Q: The target is a tail assembly chaperone from unclassified Caudoviricetes.

Target sequence: MELLNRENVKAAFEQIIAQYGEDHEYQRVTREADAPDMGCYYTAPKTDDSAPYQPACIIGHVISIVMPETLKVLGELEDHHACSTGAGNLLDGTWFGFADEEGHVPDAAFTLVADEMDEPLIAAVARAQSIQDDGGTWGEAYAAYRARLAELDTKTEA

Starting minibinder: SREYWLRLFKRLYRKLRRYVEERGYELKYDPEELYNILSANGLDVPKAIRDAGNDADALVRELVRRFGDVMGIEPAQ

A model of the two together, with the target as the first chain:
Amino acid sequence: MELLNRENVKAAFEQIIAQYGEDHEYQRVTREADAPDMGCYYTAPKTDDSAPYQPACIIGHVISIVMPETLKVLGELEDHHACSTGAGNLLDGTWFGFADEEGHVPDAAFTLVADEMDEPLIAAVARAQSIQDDGGTWGEAYAAYRARLAELDTKTEA
Amino acid sequence: SREYWLRLFKRLYRKLRRYVEERGYELKYDPEELYNILSANGLDVPKAIRDAGNDADALVRELVRRFGDVMGIEPAQ
């Protein structure tokens, strides 16, 4: 089972851009309940209970390509809670809002990144999501991912 | 259990460390030491994590605001 790393995230972004085009804009999806300010859902709501979850935002598409089984877990959580979390919180395991009534978050939902010490990767993914959520195209989101990653790698060398 | 909440706190700790390092600081305490220090200073850590929900970044900012003087935040050299 492969987790997110720099190589497969890059390849996933490139596949998404090739498929949808640089000018593609995220079509916001909603869940019913009281979750009014979600910028991004990783999954589209199901059309029926037997259908597989489909990715929605650009980071949902990255996850679908690299870790398709995780998309199902995310979809179930997003449907159950009618909310989601930002990619920075998702990837660093701090998405505490998906906890059950006793405060227990499923352990499987926390293991998304191959190197938890690759904080530049996590920050770059979060930056791409932010650009998309602010109305940027997926080409702009991927460009922002590359720029942020380069910026943080330069700080590490300095 | 305490083991469970310490495990979740360790995830929050990584986010907190990143927050202070981005601002030119570092944390001198390890996660368990910091958990104990925050608890000793009146924070119900499990409740704080539950209350943060999907906004752990807000919790990090609040911890620094409320407990910054006891958290071992020192200028990075």
């Amino acid at each position: 089972m492969e987790l997110l790393n720099r190589e497969n995230v890059k390849a996933a972004f490139e596949q998404i851009i090739a498929q949808y085009g640089e000018d593609h804009e995220y079509q916001r999806v909603t869940r019913e309940a009281d979750a009014p300010d979600m910028g991004c859902y990783y999954t589209a709501p199901k059309t029926d209970d037997s259908a597989p979850y489909q990715p929605a935002c650009i980071i949902g598409h990255v996850i679908s390509i690299v870790m398709p089984e995780t998309l199902k877990v995310l979809g179930e959580l997003e449907d159950h809670h009618a909310c989601s979390t930002g990619a920075g919180n998702l990837l660093d395991g701090t998405w505490f809002g998906f906890a059950d009534e006793e405060g227990h978050v499923p352990d499987a939902a926390f293991t998304l990144v191959a190197d938890e010490m690759d904080e530049p990767l996590i920050a770059a993914v979060a930056r791409a999501q932010s650009i998309q959520d602010d109305g940027g195209t997926w080409g702009e989101a991927y460009a922002a991912y590359r720029a942020r990653l380069a910026e943080l790698d330069t700080k590490t060398e300095a | 259990s305490r083991e469970y909440w310490l495990r979740l706190f360790k995830r929050l700790y990584r986010k907190l460390r990143r927050y202070v390092e981005e601002r030119g600081y570092e944390l001198k305490y390890d996660p368990e030491e910091l958990y104990n220090i925050l608890s000793a200073n009146g924070l119900d850590v499990p409740k704080a994590i539950r209350d943060a929900g999907n906004d752990a970044d807000a919790l990090v900012r609040e911890l620094v605001r409320r407990f910054g003087d006891v958290m071992g935040i020192e200028p990075a050299q």

A: Every structure and binding effect here is predicted, and none is measured.

Q: The first trial changes binder arginine 11 to glutamine, glycine 53 to isoleucine and aspartate 57 to histidine. Arg11 rests against target Gly93 and Phe110, Gly53 makes backbone hydrogen bonds with target Phe96 and Gly97, and Asp57 grazes target Asn89. How would this fare?

A: Likely worse than the start, which remains the working design. No reliable binding pose emerges. Isoleucine may crowd the close backbone pairing, though no substitution is isolated.

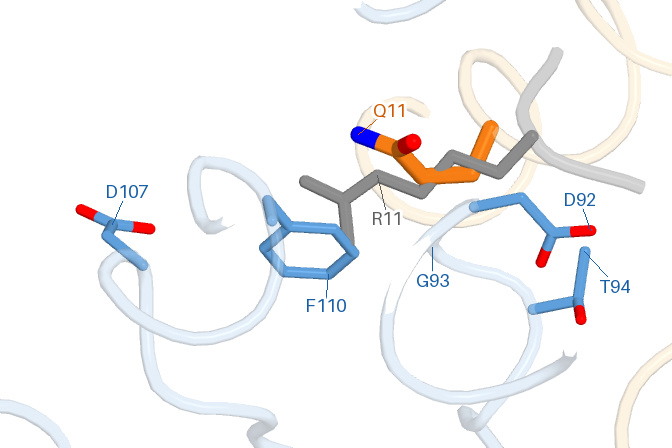
Arginine 11 to glutamine near target Gly93 and Phe110, with the old side chain gray, the new orange and target residues blue. In every panel, a dashed line is a polar contact in that particular model; the discussion ignores those that don't recur across predictions.

Q: Leu8, in binder helix 1, lies against target Phe96. What does leucine 8 to isoleucine do?

A: Nothing notable; predicted binding holds steady, and leucine stays. Isoleucine also meets Phe96, probably offering a similar hydrophobic surface.

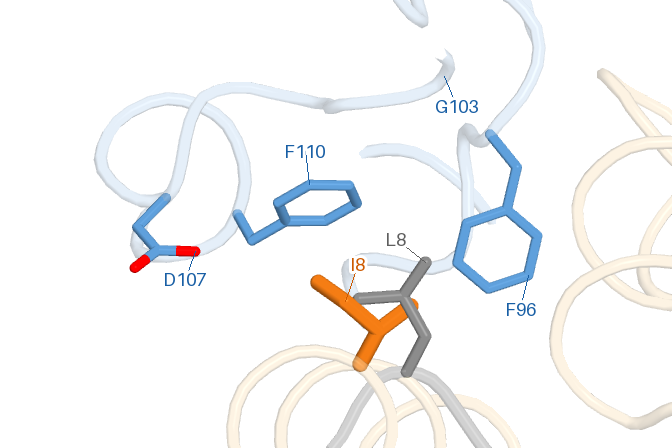
Leucine 8 to isoleucine beside target Phe96.

Q: Take arginine 7 to histidine, lysine 15 to arginine and glycine 53 to glutamate. Arg7 forms a salt bridge with target Asp107, Lys15 engages target Asn89, Asp92 and Thr94, and Gly53 pairs with the target backbone. Do these compromise binding?

A: Yes, predicted binding is compromised, so they are dropped. The pose is uncertain. Position 53 may lack room for a side chain, but the other substitutions could also be responsible.

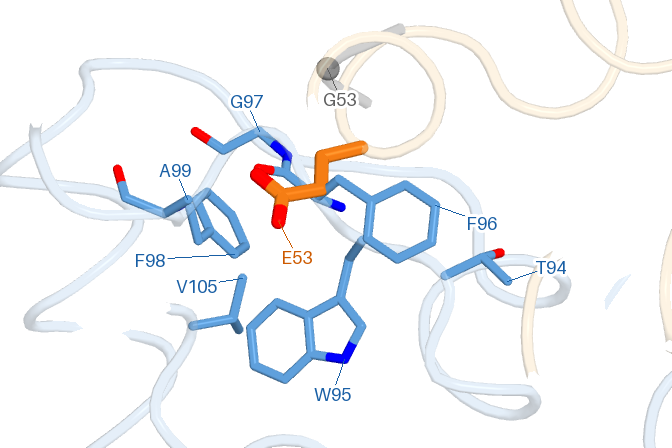
Glycine 53 to glutamate, overlaid on the earlier pose near target Phe96 and Gly97.

Q: Suppose I introduce leucine 8 to phenylalanine, arginine 11 to glutamine and asparagine 54 to leucine. Leu8 and Arg11 cover target Phe96 and Phe110, while Asn54, in a binder loop, hydrogen-bonds with target Ser84, Thr85 and Gly97. What happens?

A: Predicted binding decreases, and the start is kept. No convincing complex forms. Leucine cannot make asparagine's side-chain hydrogen bonds, and phenylalanine may be too bulky.

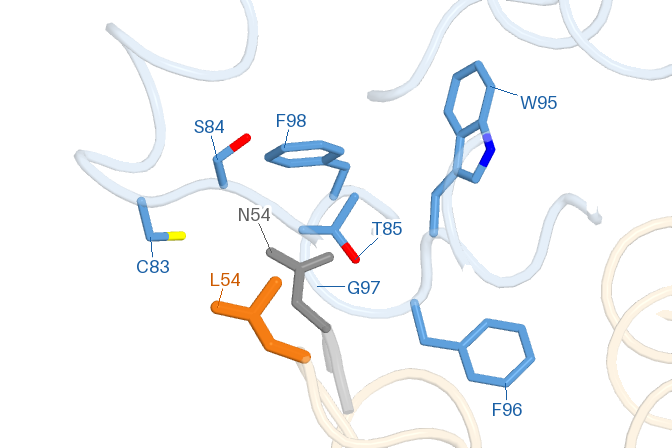
Asparagine 54 to leucine near target Ser84, Thr85 and Gly97.

Q: Would I regret ordering arginine 7 to histidine, leucine 8 to arginine and isoleucine 49 to proline? Arg7 pairs with target Asp107, while Leu8 and Ile49 flank target Phe96.

A: Probably; modelled binding gets worse, so none is retained. The binder finds no dependable placement. A charge beside the aromatic ring or a proline within binder helix 3 could each be disruptive.

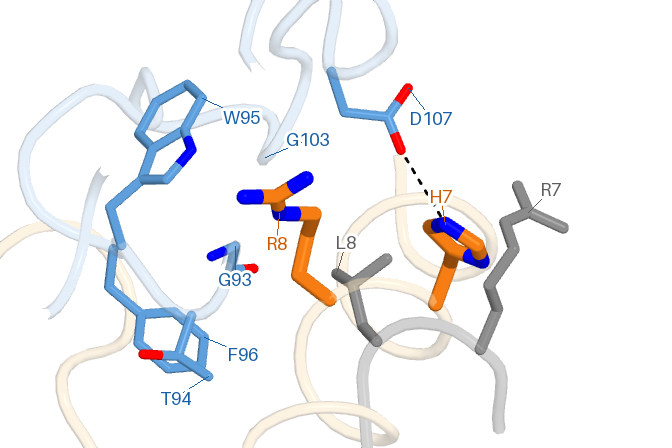
Leucine 8 to arginine and arginine 7 to histidine near target Phe96 and Asp107.

Q: Binder Leu12 also touches target Phe96. With leucine 12 to arginine alone, how would the binder compare?

A: Likely worse than the working design, so leucine stays. There is no trustworthy pose, plausibly because a long, charged side chain suits this hydrophobic spot poorly.

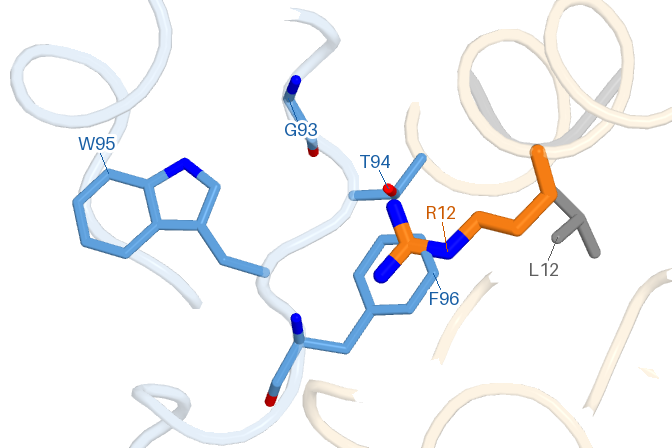
Leucine 12 to arginine, overlaid on the earlier pose by target Phe96.

Q: What do arginine 11 to leucine, leucine 16 to methionine and arginine 50 to isoleucine do? Arg11 meets target Gly93 and Phe110, Leu16 has no steady target contact, and Arg50 meets target Gly103.

A: They strengthen predicted binding, giving a new working design. Leu11 and Ile50 keep those partners, and Met16 makes no lasting contact. Binder Arg7 and Arg14 lose their salt bridges, while Arg14 gains a hydrogen bond to the backbone of target Asp115. Nonpolar side chains may suit glycine and aromatic surfaces better, though the credit cannot be divided.

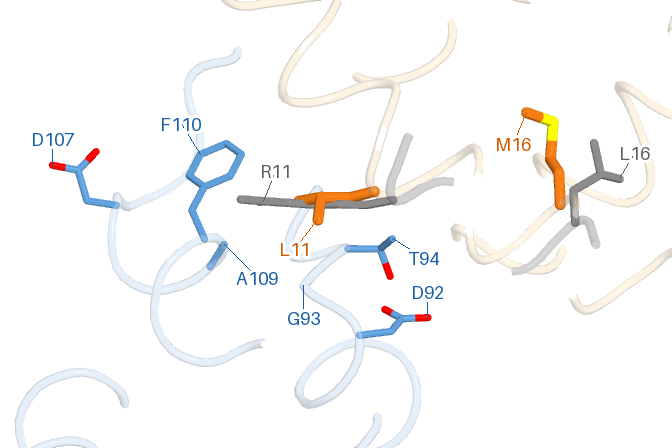
Arginine 11 to leucine and leucine 16 to methionine, with target Gly93 and Phe110.

Q: Binder Leu8 now touches target Phe96, Val105 and Phe110. Tell me if leucine 8 to valine compromises binding.

A: It doesn't; predicted binding strengthens, and valine is carried forward. Val8 keeps only Phe96, so the contacts don't explain the gain. Perhaps a smaller side chain lets the helix settle better.

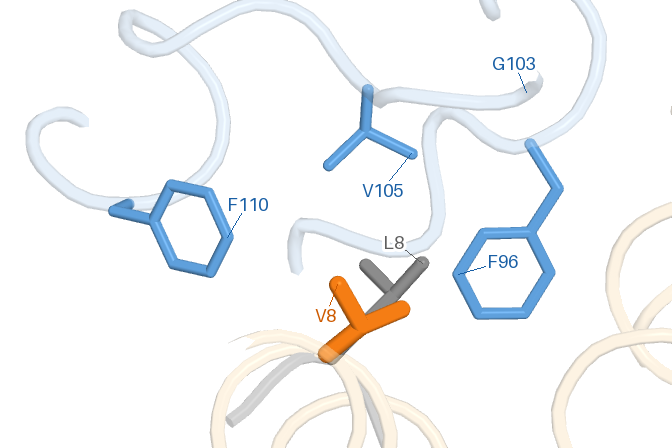
Leucine 8 to valine among target Phe96, Val105 and Phe110.

Q: Suppose I make valine 8 to leucine, leucine 11 to glutamate and isoleucine 49 to aspartate. Val8 and Ile49 contact target Phe96, and Leu11 contacts target Gly93 and Phe110. What follows?

A: Predicted binding decreases sharply, and the set is discarded. No credible pose remains. Carboxylates probably fit badly against the aromatic patch of an already acidic target.

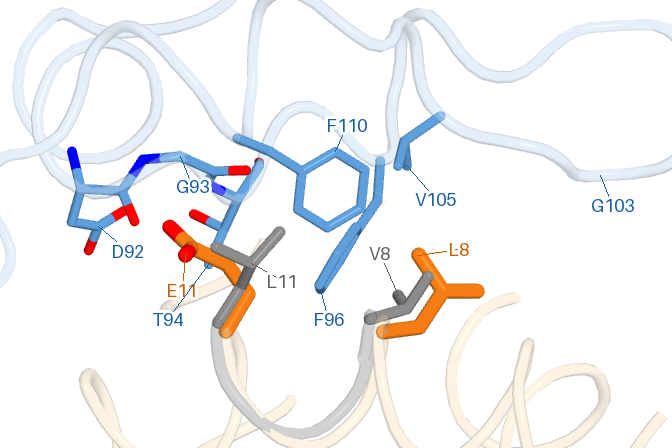
Leucine 11 to glutamate and valine 8 to leucine, overlaid on the earlier pose near target Phe96 and Phe110.

Q: Arg18 makes salt bridges with target Asp92 and Glu119, and Ile50 leans on target Gly103. Would I regret arginine 18 to lysine with isoleucine 50 to leucine?

A: Probably; computed binding gets worse, so neither is kept. Leu50 still meets Gly103, but Lys18 holds only Glu119. Arginine's broad charged tip may be better at spanning both acids.

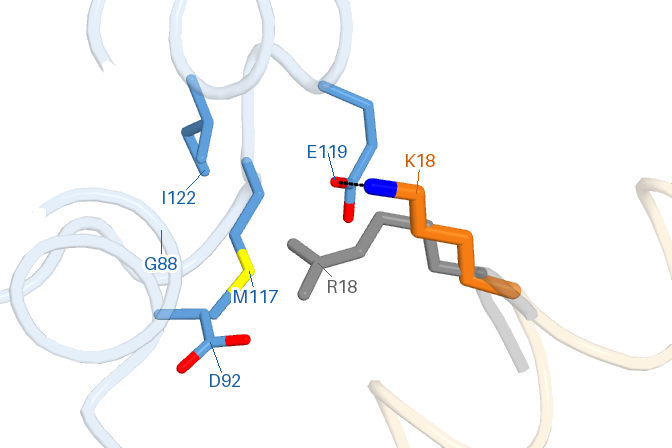
Arginine 18 to lysine near target Asp92 and Glu119.

Q: How would leucine 27 to phenylalanine, proline 46 to isoleucine and alanine 56 to proline fare? Only Ala56, in binder helix 4, steadily touches the target, at Phe96.

A: Likely better, and this becomes the working design. Pro56 contacts target Asn89, Thr94 and Phe96, Ile46 brushes target Glu102 and Gly103, and Phe27 makes no steady contact. Proline's ring may fill space and stiffen the start of its helix, but it is not tested alone.

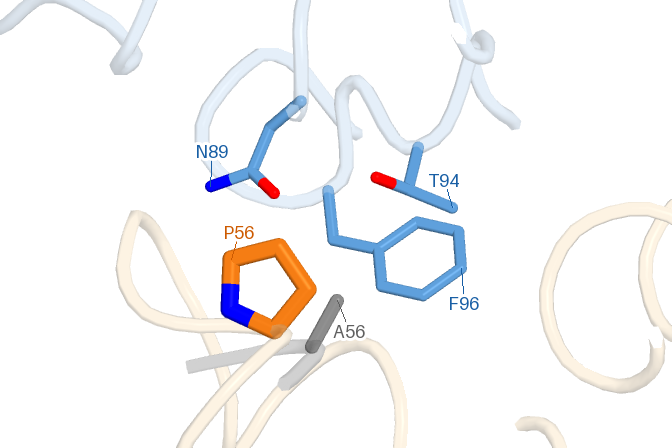
Alanine 56 to proline beside target Asn89, Thr94 and Phe96.

Q: In binder helix 3, Val45 has no lasting target contact and Ile46 skims target Glu102 and Gly103. What do valine 45 to isoleucine and isoleucine 46 to proline do?

A: They strengthen modelled binding, and both are adopted. Their own contacts are unchanged, but binder Ile50 reaches target Glu102 and binder Arg14 hydrogen-bonds to the backbone of target Ala114. The benefit may be indirect, through how the helix sits.

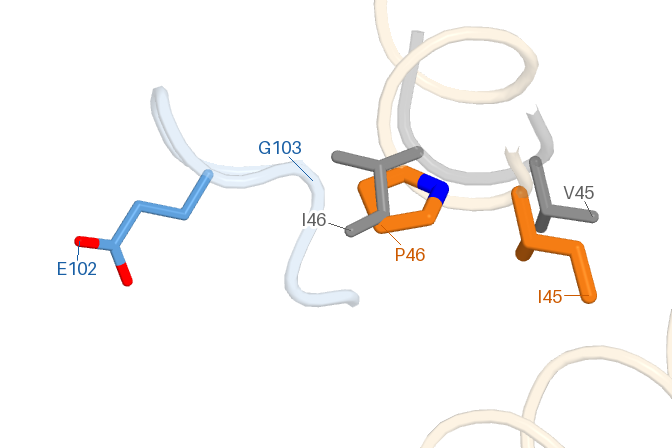
Isoleucine 46 to proline and valine 45 to isoleucine near target Glu102 and Gly103.

Q: Do glutamate 26 to arginine, asparagine 54 to aspartate and leucine 63 to isoleucine compromise binding? Only Asn54 steadily contacts the target, hydrogen-bonding to its Ser84 backbone.

A: Yes, predicted binding suffers, and the working design stands. Asp54 merely grazes target Ser84, Asn89 and Gly97, while the other two still make no steady contact. The lost hydrogen bond is a plausible cause.

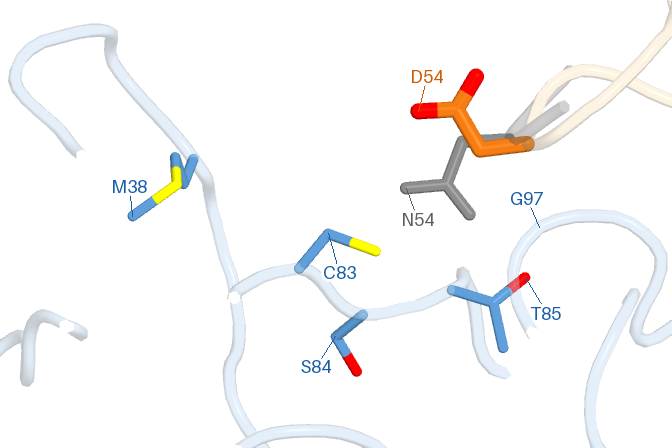
Asparagine 54 to aspartate near target Ser84 and Gly97.

Q: Suppose I combine arginine 7 to glutamine, arginine 18 to leucine and asparagine 54 to aspartate. Arg7 now lies on target Phe110, Arg18 bridges target Asp92 and Glu119, and Asn54 bonds to target Ser84. What happens?

A: Expected binding decreases, so these are left behind. Gln7 keeps Phe110, Leu18 touches Glu119 without either salt bridge, and Asp54 loses the hydrogen bond. Either polar loss could matter.

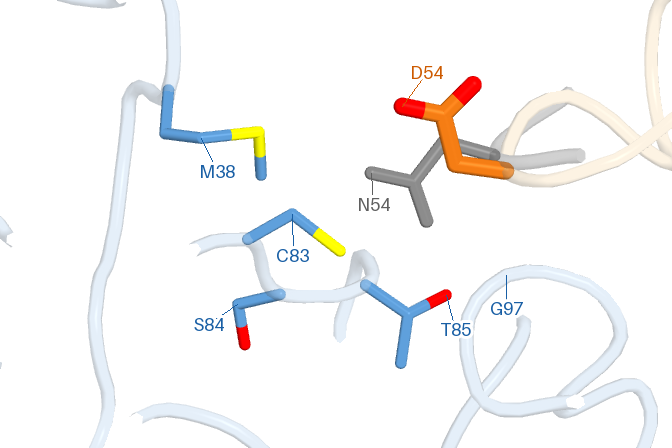
Asparagine 54 to aspartate beside target Ser84 and Thr85.

Q: Would I regret leucine 11 to glycine, arginine 14 to proline and lysine 15 to tyrosine? Leu11 covers target Gly93 and Phe110, Arg14 meets target Ala114 and Met117, and Lys15 bonds with target Asn89, Asp92 and Thr94.

A: Probably; predicted binding gets far worse, and nothing is kept. The pose becomes unreliable. Glycine and proline likely destabilize binder helix 1, and tyrosine cannot replace lysine's salt bridge.

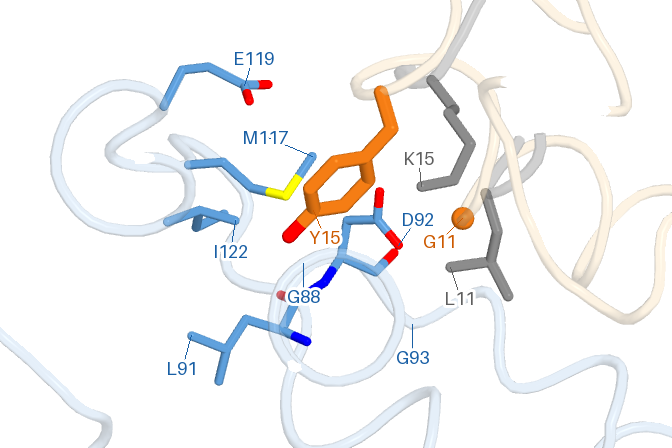
Lysine 15 to tyrosine and leucine 11 to glycine, overlaid on the earlier pose near target Asp92 and Gly93.

Q: With Arg7 on target Phe110 and Arg18 paired with target Asp92 and Glu119, how would arginine 7 to lysine plus arginine 18 to tyrosine compare?

A: Likely worse, so both arginines stay. Lys7 keeps Phe110, while Tyr18 only rests on Glu119. Every replacement at position 18 loses the Asp92 bridge, suggesting it matters, although each comes with other substitutions.

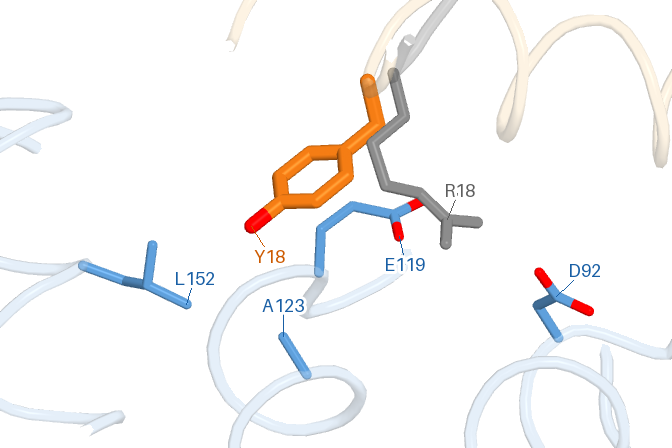
Arginine 18 to tyrosine near target Asp92 and Glu119.

Q: What does asparagine 54 to aspartate do by itself, given Asn54's hydrogen bond to the target's Ser84 backbone?

A: It greatly weakens predicted binding, so asparagine stays. Asp54 makes only glancing contact, and binder Trp5, Ile49 and Ile50 lose contacts along the target loop from Glu102 to His104. Aspartate probably fails because it adds negative charge and cannot donate a hydrogen bond. Why the earlier combinations suffer less is unclear.

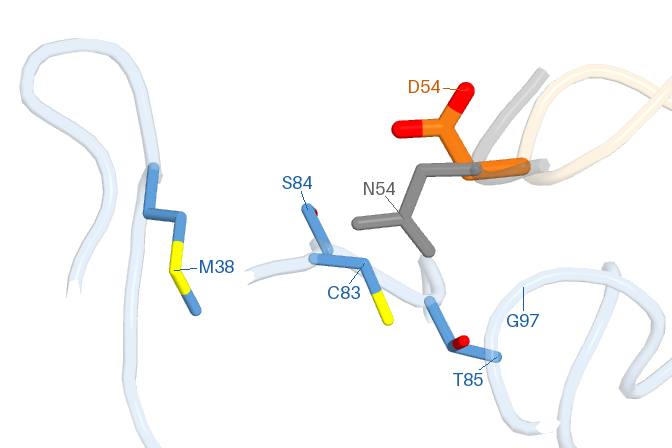
Asparagine 54 to aspartate near target Cys83, Ser84 and Gly97.

Q: Binder Pro46 lightly touches target Glu102 and Gly103. Tell me if proline 46 to isoleucine compromises binding.

A: Yes, modelled binding is compromised, and proline stays. Ile46 has no steady target contact, and binder Ile50 loses Glu102. Proline may help position helix 3, which suggests the earlier gain with Ile46 comes from the accompanying substitutions.

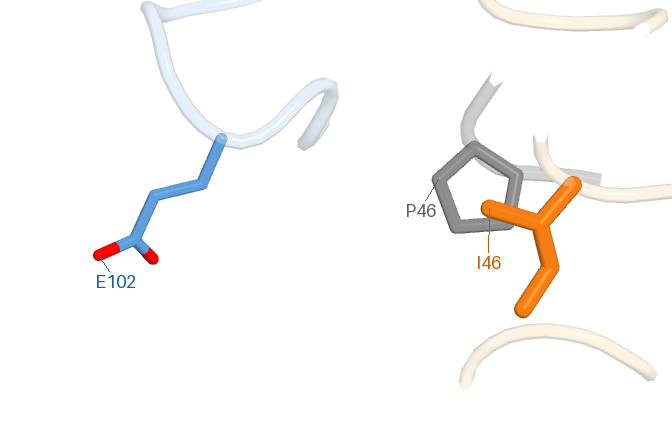
Proline 46 to isoleucine near target Glu102.

Q: Which design is best overall?

A: The one from the twelfth trial, predicted to bind far better than the start, with a confidently modelled interface. It carries Val8, Leu11, Met16, Phe27, Ile45, Ile50 and Pro56.

Final sequence: SREYWLRVFKLLYRKMRRYVEERGYEFKYDPEELYNILSANGLDIPKAIIDAGNDPDALVRELVRRFGDVMGIEPAQ

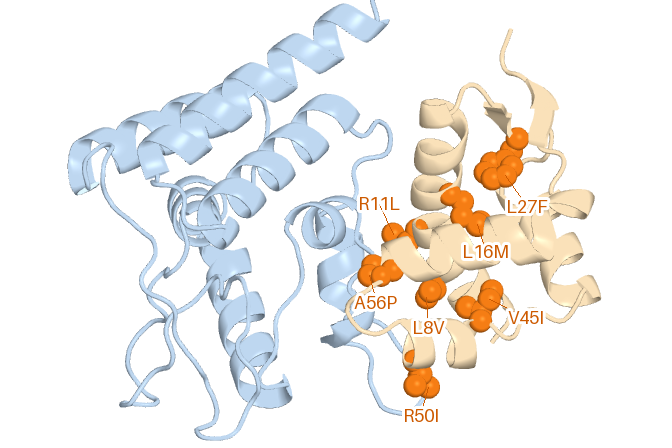
The final complex, with the target pale blue, the binder pale orange and side chains that differ from the start as orange spheres.

Q: What does this target want from a binder?

A: The predictions favor compact hydrophobic side chains around target Phe96 and Phe110, supplied by binder Val8, Leu11, Ile49, Pro56 and Leu59. Binder Tyr4, Trp5 and Ile50 line the target loop from Glu102 to Val105, with Pro46 preferred nearby.

They also favor positive charge facing the target's acids, with binder Lys15 at Asp92 and Arg18 spanning Asp92 and Glu119. The binder loop appears to need tiny Gly53 against target Gly97, and Asn54's amide at target Ser84.

The clearest things to avoid are aspartate at binder position 54 and arginine at 12. Combined substitutions also argue, less firmly, against charges at 8 or 49, acid at 11, side chains at 53 and helix breakers in the middle of helix 1.